# Design review: a nanobody against Burkholderia acyl carrier protein

## The starting interface

The target was acyl carrier protein from Burkholderia, and the binder was a 115-residue nanobody (VHH). Every structure and outcome described here was computed, with designs judged at the predicted interface, and none was measured.

Target sequence: MGNIDALDAVRTAIMQLHDVPTGQILPEHRLIEDLEMDSLALLELVMSLEECWQVSADRRQISSISTVLDLAAVLTRRC

Starting nanobody: QVQLQESGGGLVQAGGSLRLSCAASGSISSKYTMTWYRQAPGKQREWVATMNSQGVTEYASSVEGRFTLSRDNAKNTVYLQMNSLKPEDTAVYYCNLKQGRDDYWGQGTQVTVSS

Co-folded model of the target and the binder:
């Protein structure tokens, strides 16, 4: 999965969880500060992407993620 | 606090190239995101390209293949190399830095591409 495919997957998952059009989700948007996700929404986001993230999400990788681009980059490496 | 200064804008003919710089000064964390936006007169601000602190980049489809981000960590500077410029690239280009909850903007640099 390339960076653009991972980015599109992240955008789609965010749109489904928060009803935000994918075109309004930029790589530089911070999940918490810009997209207003709380802890539950972040967990749901990671779980919805779990096909590429593996059955046991690495909590260190999750805690280091701030932006949409950060999350997409992690998915690219694991897929 | 962080201050951002864009430079490198100017007037160029279509097909030409420019390199924009965004120099950051102040308390720069090891975890940041640098983004270029642009705004043409009478239009909404448009996302152009983003680089995270690990050097991962992404570009708007309108500039993919023509624009390239790079950085010099020693100078806390991110560059936008713009090749094969078109009149529709004419805009004020702004750099943005996000780190933690902070969101910083530069003053912008004008790029004008004549046909």
């Amino acid at each position: 999965m390339g960076n653009i495919d991972a980015l599109d997957a992240v955008r789609t998952a965010i749109m489904q969880l928060h009803d935000v059009p994918t075109g309004q989700i930029l790589p530089e948007h911070r999940l918490i500060e810009d997209l207003e996700m709380d802890s539950l929404a972040l967990l749901e986001l990671v779980m919805s992407l779990e096909e590429c993230w593996q059955v046991s999400a690495d909590r260190r990788q999750i805690s280091s993620i701030s932006t949409v681009l950060d999350l997409a980059a992690v998915l690219t490496r694991r897929c | 606090q962080v201050q951002l200064q864009e430079s490198g804008g100017g007037l160029v003919q279509a097909g030409g190239s420019l390199r924009l710089s965004c120099a950051a000064s102040g308390s720069i964390s090891s975890k940041y995101t640098m983004t270029w936006y642009r705004q043409a007169p009478g239009k909404q601000r448009e996302w152009v390209a983003t680089m995270n602190s690990q050097g991962v980049t992404e570009y708007a489809s309108s500039v993919e293949g023509r624009f390239t981000l790079s950085r010099d960590n020693a100078k806390n500077t991110v560059y936008l190399q713009m090749n094969s410029l078109k009149p529709e690239d004419t805009a004020v280009y702004y750099c943005n830095l996000k780190q933690g909850r902070d969101d910083y903007w530069g003053q912008g640099t004008q790029v004008t591409v004549s046909s």

Residues are numbered sequentially along each chain, not by an antibody scheme.

In the starting model, the target's Glu28 lay among the binder's Thr33, Thr35, Tyr37, Thr50 and Lys98, with a hydrogen bond to Tyr37. CDR3 ran past the target's Arg30, Glu33 and Asp34. CDR2 rested against the target's Leu69, Asp70 and Ala73 and reached Leu7, while framework Trp47 covered the target's Leu26 and Pro27.

Each mutant was built from, and compared with, the best design so far, called the parent.

## CDR3 and the surroundings of the target's Glu28

The model suggested that D102S left recognition of the target about unchanged. In CDR3, Asp102 had hydrogen-bonded to the target's Arg30 through its backbone, and serine did the same, which probably made the carboxylate dispensable. Binder contacts with the target's Ser64 and Thr67 lapsed at no evident cost. The parent was retained.

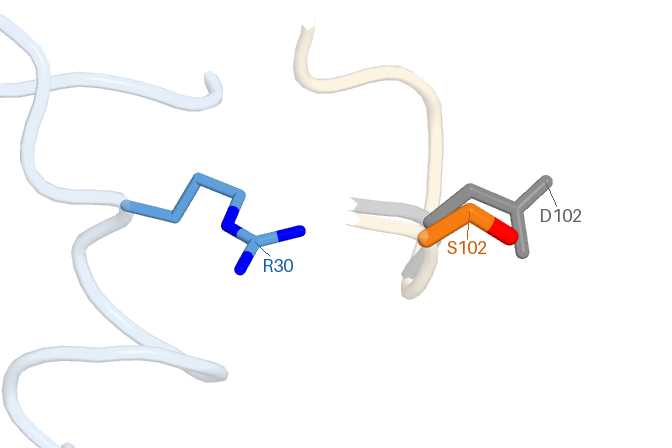
D102S beside the target's Arg30, with the old side chain in gray, the new one in orange and target residues in blue. The close-ups each come from a single predicted structure, whose polar contacts are dashed; only those that persist from model to model count as bonds in the text.

E58A/K98M was examined next, and predicted binding was diminished. The binder's Glu58 had touched the target's Leu7 and Pro27. Its Lys98 had formed salt bridges with the target's Glu28 and Asp34 and a hydrogen bond to the Glu28 backbone, despite lying near the like-charged Arg30. The mutant could not be placed reliably. Methionine has lysine's reach without its charge, a plausible cause, but the two mutations were not separated.

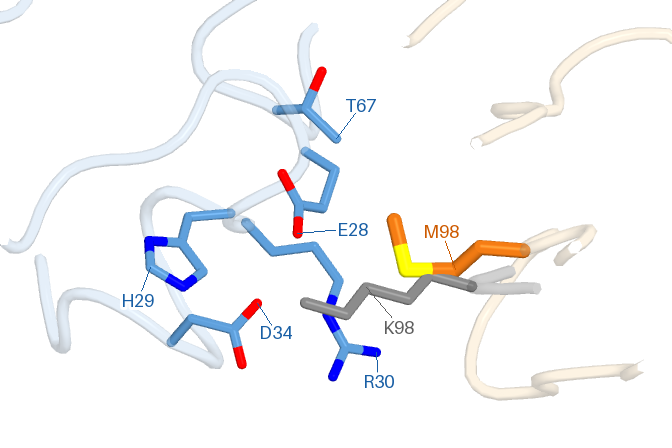
K98M with the target's Glu28, Arg30 and Asp34.

For T35N, computed binding worsened. Thr35, in CDR1, had sat against the target's Glu28, and with asparagine there the model found no dependable arrangement. The longer amide may have fitted poorly in a space that suited threonine.

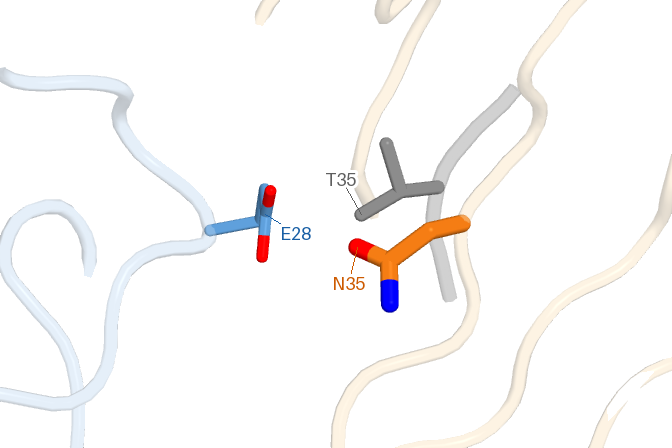
T35N next to the target's Glu28.

With T35A/E58L, the complex was expected to be less stable. The binder's Ala35 still met the target's Glu28, and Leu58 still met Leu7 and Pro27. However, Lys98 lost its salt bridge to Glu28, and Thr33 lost the target's Thr67. The binder's Thr50 left Leu69, gaining contact with Pro27 and a hydrogen bond to Glu28. This rearrangement may explain the decline, though it could not be assigned to either mutation.

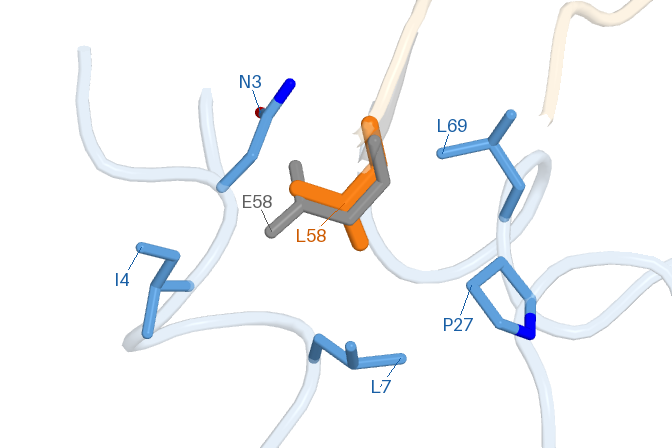
E58L with the target's Leu7, Pro27 and Leu69.

## Side chains facing Asp70, Glu28 and Arg30 of the target

Modelling indicated that N52I greatly hindered recognition. Asn52, in CDR2, had both leaned on the target's Leu69 and hydrogen-bonded to Asp70. The mutant had no convincing bound structure. Isoleucine might suit the leucine, but it offers the aspartate no side-chain donor, the likely problem.

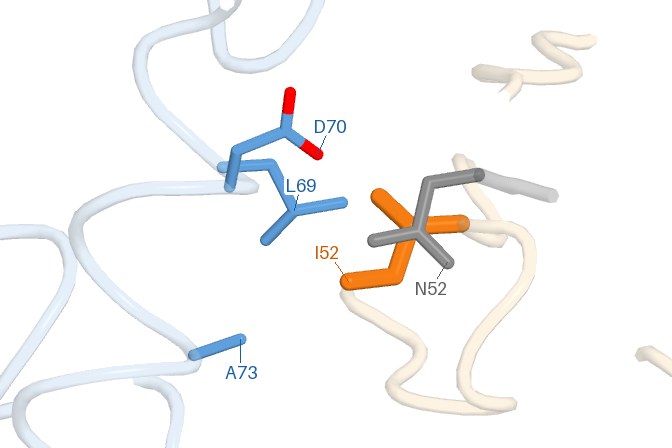
N52I with the target's Leu69, Asp70 and Ala73.

When T35D was tested, predicted binding fell. The new aspartate kept threonine's contact with the target's Glu28 but put two negative charges close together. The binder's Thr33 lost Glu28 and Thr67, and the target's Leu69 exchanged Thr50 for Glu58 as a neighbor. Repulsion probably added to this position's sensitivity to shape.

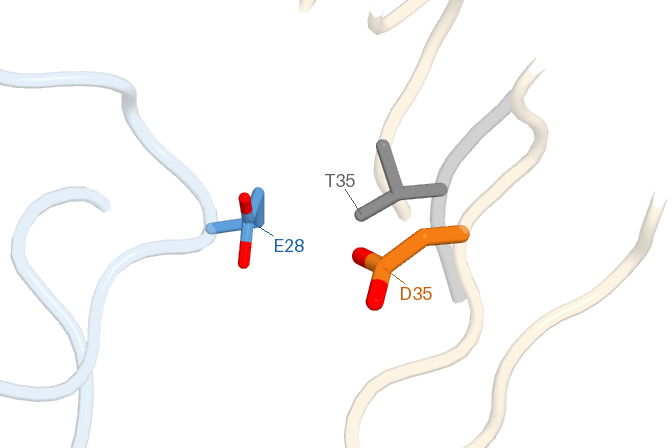
T35D beside the target's Glu28.

For D103L, computed binding worsened sharply. The binder's Asp103 had formed a salt bridge with the target's Arg30, which leucine cannot do, and the mutant's placement was uncertain. Unlike its neighbor Asp102, this aspartate appeared to be needed for its side chain.

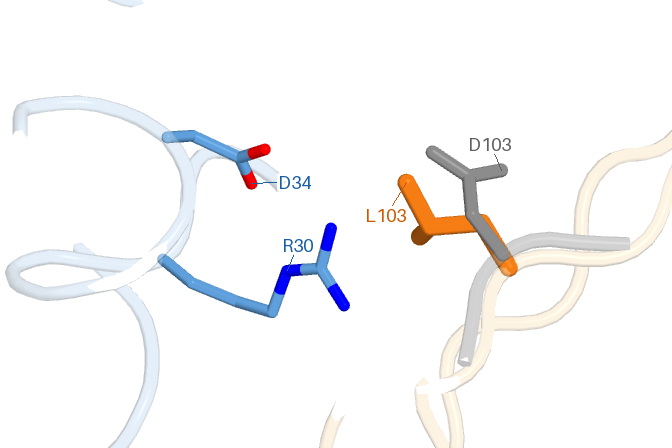
D103L laid onto the parent's pose, with the target's Arg30 and Asp34.

## CDR1 and the CDR3 loop

With K31T/M34L, the complex was expected to be more stable. The binder's Lys31 had rested against the target's Ser64, which Thr31 only grazed. Neither methionine nor leucine at binder position 34 made lasting contact with the target, and Lys98 lost its close packing with Glu28 while keeping the salt bridge. These contacts did not explain the gain. A better-seated CDR1 was possible, but neither mutation was tested alone. Both were carried forward in the new parent.

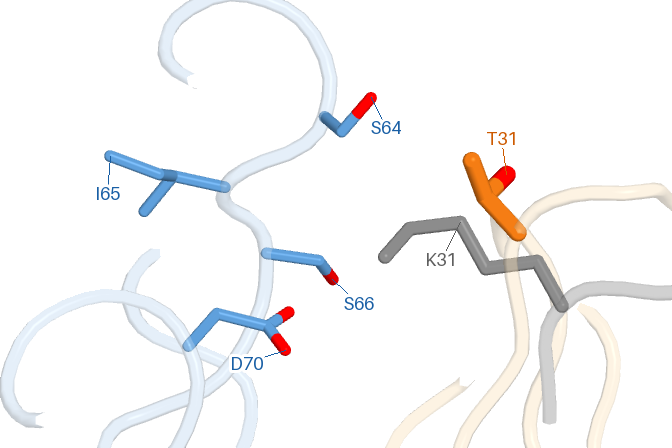
K31T with the target's Ser64, Ile65 and Ser66.

The model suggested that K98W/G100N severely hindered recognition. Tryptophan replaced the lysine that bridged the target's Glu28 and Asp34, and asparagine replaced a glycine whose backbone hydrogen-bonded to the target's Arg30. No reliable complex emerged. Lost charge, added bulk or a constrained loop could each have contributed.

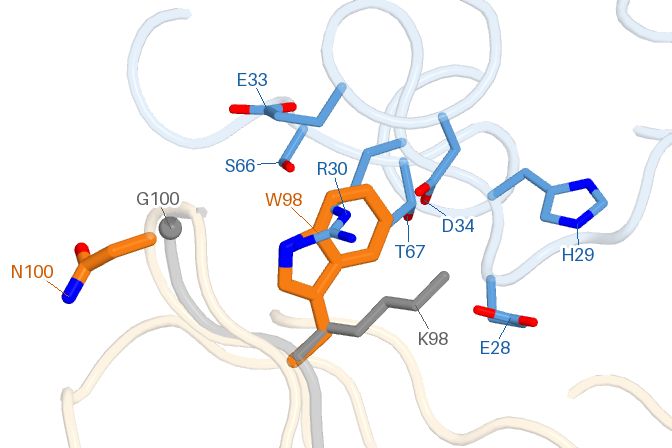
K98W/G100N laid onto the parent's pose, with the target's Glu28, Arg30 and Asp34.

K98A was then examined alone, and predicted binding was much diminished. Alanine could supply neither the salt bridges nor the hydrogen bond to the target's Glu28 backbone, and the model could not settle on a binding mode. Since no bulk had been added, the result pointed to a need for lysine's own interactions.

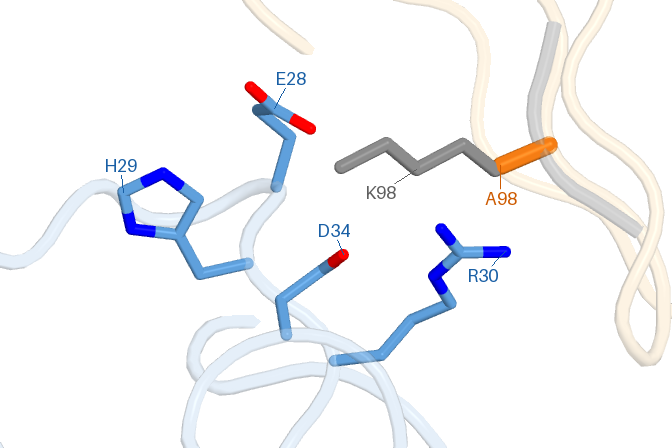
K98A laid onto the parent's pose, with the target's Glu28, Arg30 and Asp34.

For T35L, computed binding was far worse. A larger, nonpolar side chain replaced the threonine beside the target's Glu28, and no trustworthy pose was found. Together with the asparagine and aspartate mutants, this suggested a tight site suited to threonine's shape and hydroxyl.

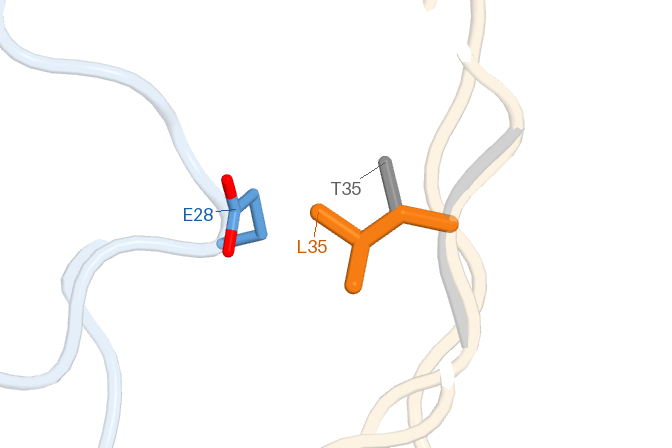
T35L laid onto the parent's pose, beside the target's Glu28.

With E58A/K98R, the complex was expected to be much less stable. Arg98 kept the salt bridges to the target's Glu28 and Asp34 but lost the hydrogen bond to the Glu28 backbone. In this parent, Glu58 had touched the target's Gly2, Leu7 and Pro27 and hydrogen-bonded to the Asn3 backbone, whereas alanine reached only Pro27. The binder's Thr33, Tyr37 and Gly100 also lost their links to Glu28, Leu26 and Arg30, respectively. Keeping the positive charge was not enough here, although either mutation could have caused the decline.

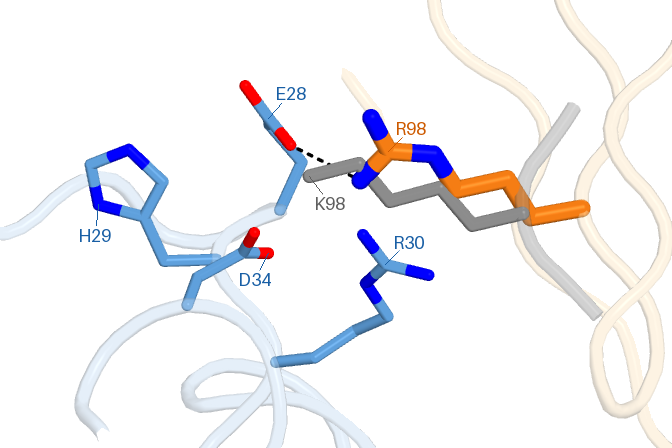
K98R with the target's Glu28, Arg30 and Asp34.

## The region around the target's Thr67 and Leu69

Modelling indicated that T33P/R101Y hindered recognition. The binder's Thr33 had touched the target's Glu28 and Thr67, while proline held neither steadily. Tyr101 kept arginine's contact with the target's Glu33. Lys98 regained packing against Glu28 but lost its backbone hydrogen bond and its Asp34 salt bridge, and Tyr37 left the target's Leu26. Proline may have distorted CDR1, but its effect was not isolated.

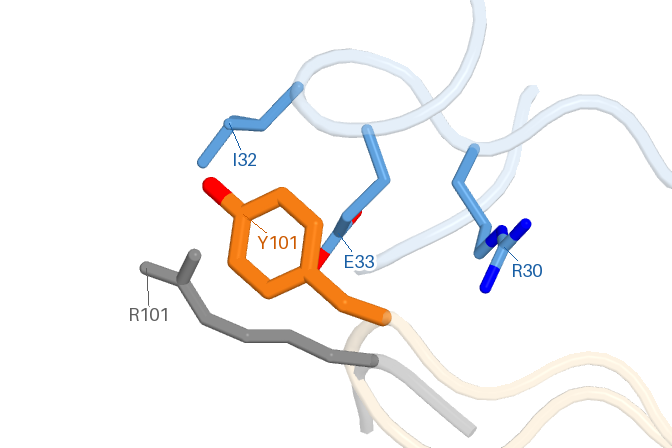
R101Y with the target's Arg30, Ile32 and Glu33.

N52F/D102N was examined, and predicted binding dropped steeply. The parent's hydrogen bonds here had run from Asn52 to the target's Asp70 and from the Asp102 backbone to Arg30. The mutant's position on the target was unresolved. Position 102 had tolerated serine and position 52 had not tolerated isoleucine, so phenylalanine was the likelier cause, though this was unproven.

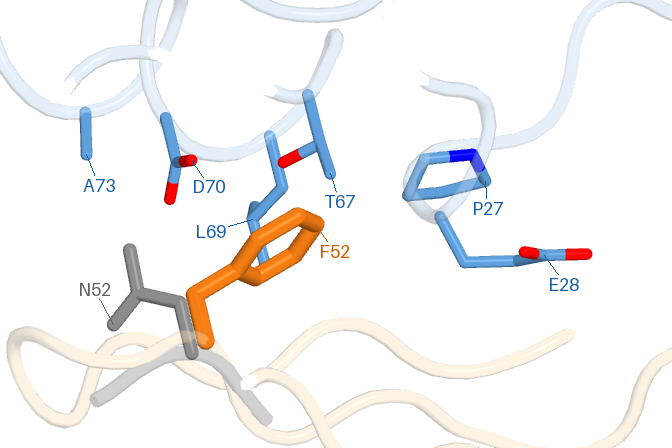
N52F laid onto the parent's pose, with the target's Leu69, Asp70 and Ala73.

For T33I, computed binding worsened greatly. Isoleucine kept threonine's contacts with the target's Glu28 and Thr67 and added Leu69, while the binder's Thr57 gained a backbone hydrogen bond to the target's Asn3. But the binder's Tyr37 lost its packing against Leu26 and Glu28, and Thr50 lost Leu69. The larger side chain seemed to gain its contact by displacing neighbors, so a richer set of contacts at one position proved a poor guide.

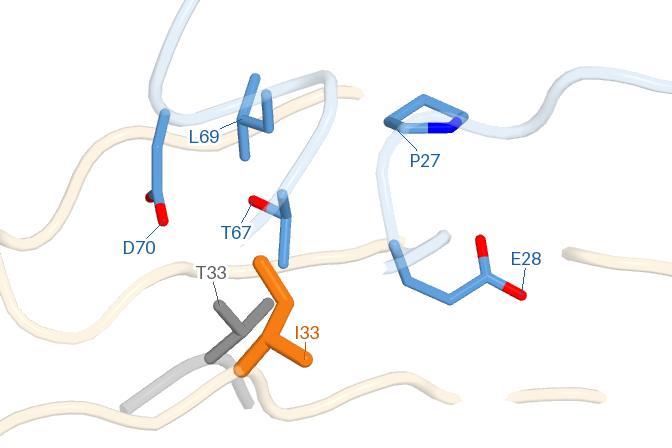
T33I with the target's Glu28, Thr67 and Leu69.

With T50N/N96F, the complex was expected to be far less stable. The binder's Thr50 had lain between the target's Glu28 and Leu69, and Asn96 had only brushed Glu28. The mutant could not be docked with confidence. Both replacements were larger and may have crowded the glutamate, but their shares were unknown.

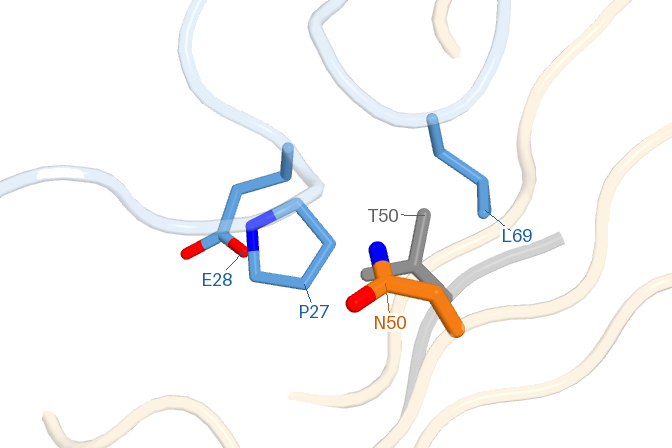
T50N with the target's Pro27, Glu28 and Leu69.

## The CDR1 loop and the polar contacts of CDR2 and CDR3

The model suggested that Y32N enhanced recognition. Neither tyrosine nor asparagine at this CDR1 position made persistent contact with the target. The only contact change was that the binder's Lys98 again nestled against the target's Glu28. The benefit was presumably indirect, perhaps through loop conformation, and the contacts could not establish a cause. Y32N joined K31T/M34L in the parent.

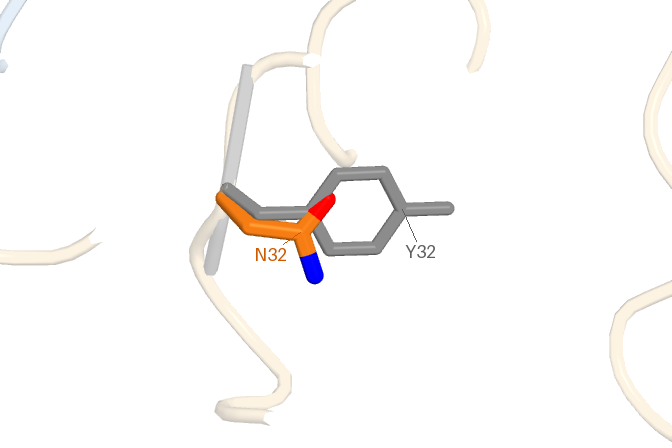
Y32N, with no target residue close enough to be drawn.

When K98Q was tested, predicted binding was greatly reduced. Glutamine can donate hydrogen bonds but cannot replace lysine's salt bridges to the target's Glu28 and Asp34, and the model gave no credible complex. Polarity alone appeared insufficient at this acidic site.

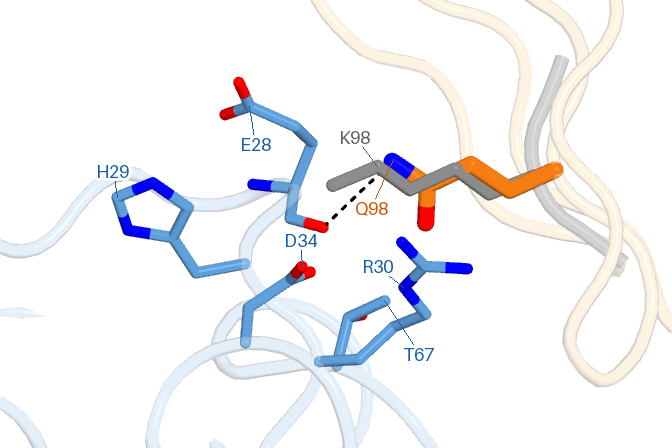
K98Q with the target's Glu28, Arg30 and Asp34.

For N52Y/G100T, computed binding fell heavily. The mutations replaced the binder's Asn52, hydrogen-bonded to the target's Asp70, and Gly100, whose backbone engaged Arg30. The bound arrangement was again uncertain. Tyrosine's hydroxyl may lie too far out to substitute for the amide, and threonine may restrict the loop, but neither explanation was tested separately.

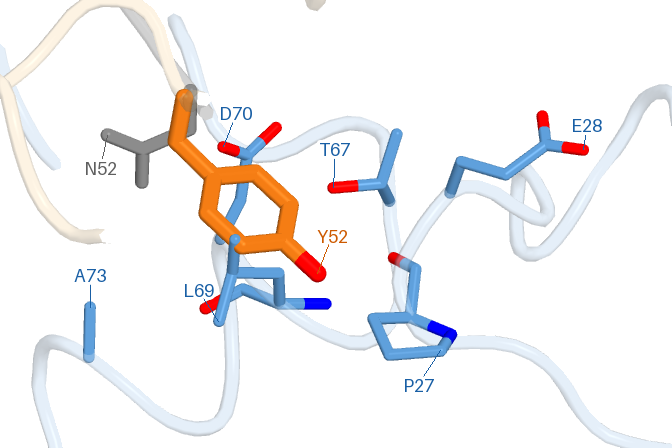
N52Y laid onto the parent's pose, with the target's Leu69, Asp70 and Ala73.

## The resulting design

The best design carried K31T/Y32N/M34L. Its interface was modelled with confidence, and its predicted binding was far better than that of the starting nanobody.

Final nanobody: QVQLQESGGGLVQAGGSLRLSCAASGSISSTNTLTWYRQAPGKQREWVATMNSQGVTEYASSVEGRFTLSRDNAKNTVYLQMNSLKPEDTAVYYCNLKQGRDDYWGQGTQVTVSS

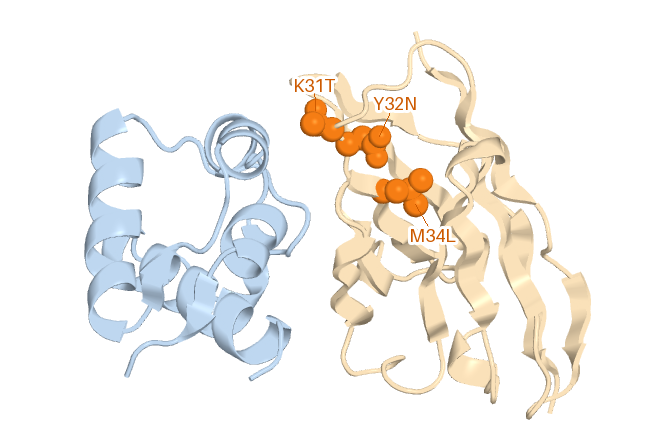
The final complex, with the target in pale blue, the binder in pale orange and the side chains that differ from the start as orange spheres.

## What this target wants from a binder

The predictions favored a close, polar fit around the target's Glu28. That meant lysine at binder position 98, bridging Glu28 and Asp34 and reaching the Glu28 backbone, with small threonines at 33 and 35. Thr50 and Glu58 also looked worth keeping, though they were changed only in double mutants. Tyr37, Trp47 and Val56 made recurring contacts but were never mutated.

At the target's Arg30, the models favored an acidic partner, Asp103, alongside backbone hydrogen bonds from CDR3, where position 102 accepted serine. At the target's Leu69 and Asp70, they favored Asn52, a compact side chain able both to pack and to hydrogen-bond.

The predictions argued against neutral residues at binder position 98, extra bulk or negative charge beside Glu28, and hydrophobic replacements at 52 or 103. The gains came from CDR1 positions 31, 32 and 34, which had little or no direct contact with the target. The favored approach was therefore to preserve the central polar contacts and vary the loop residues beside them.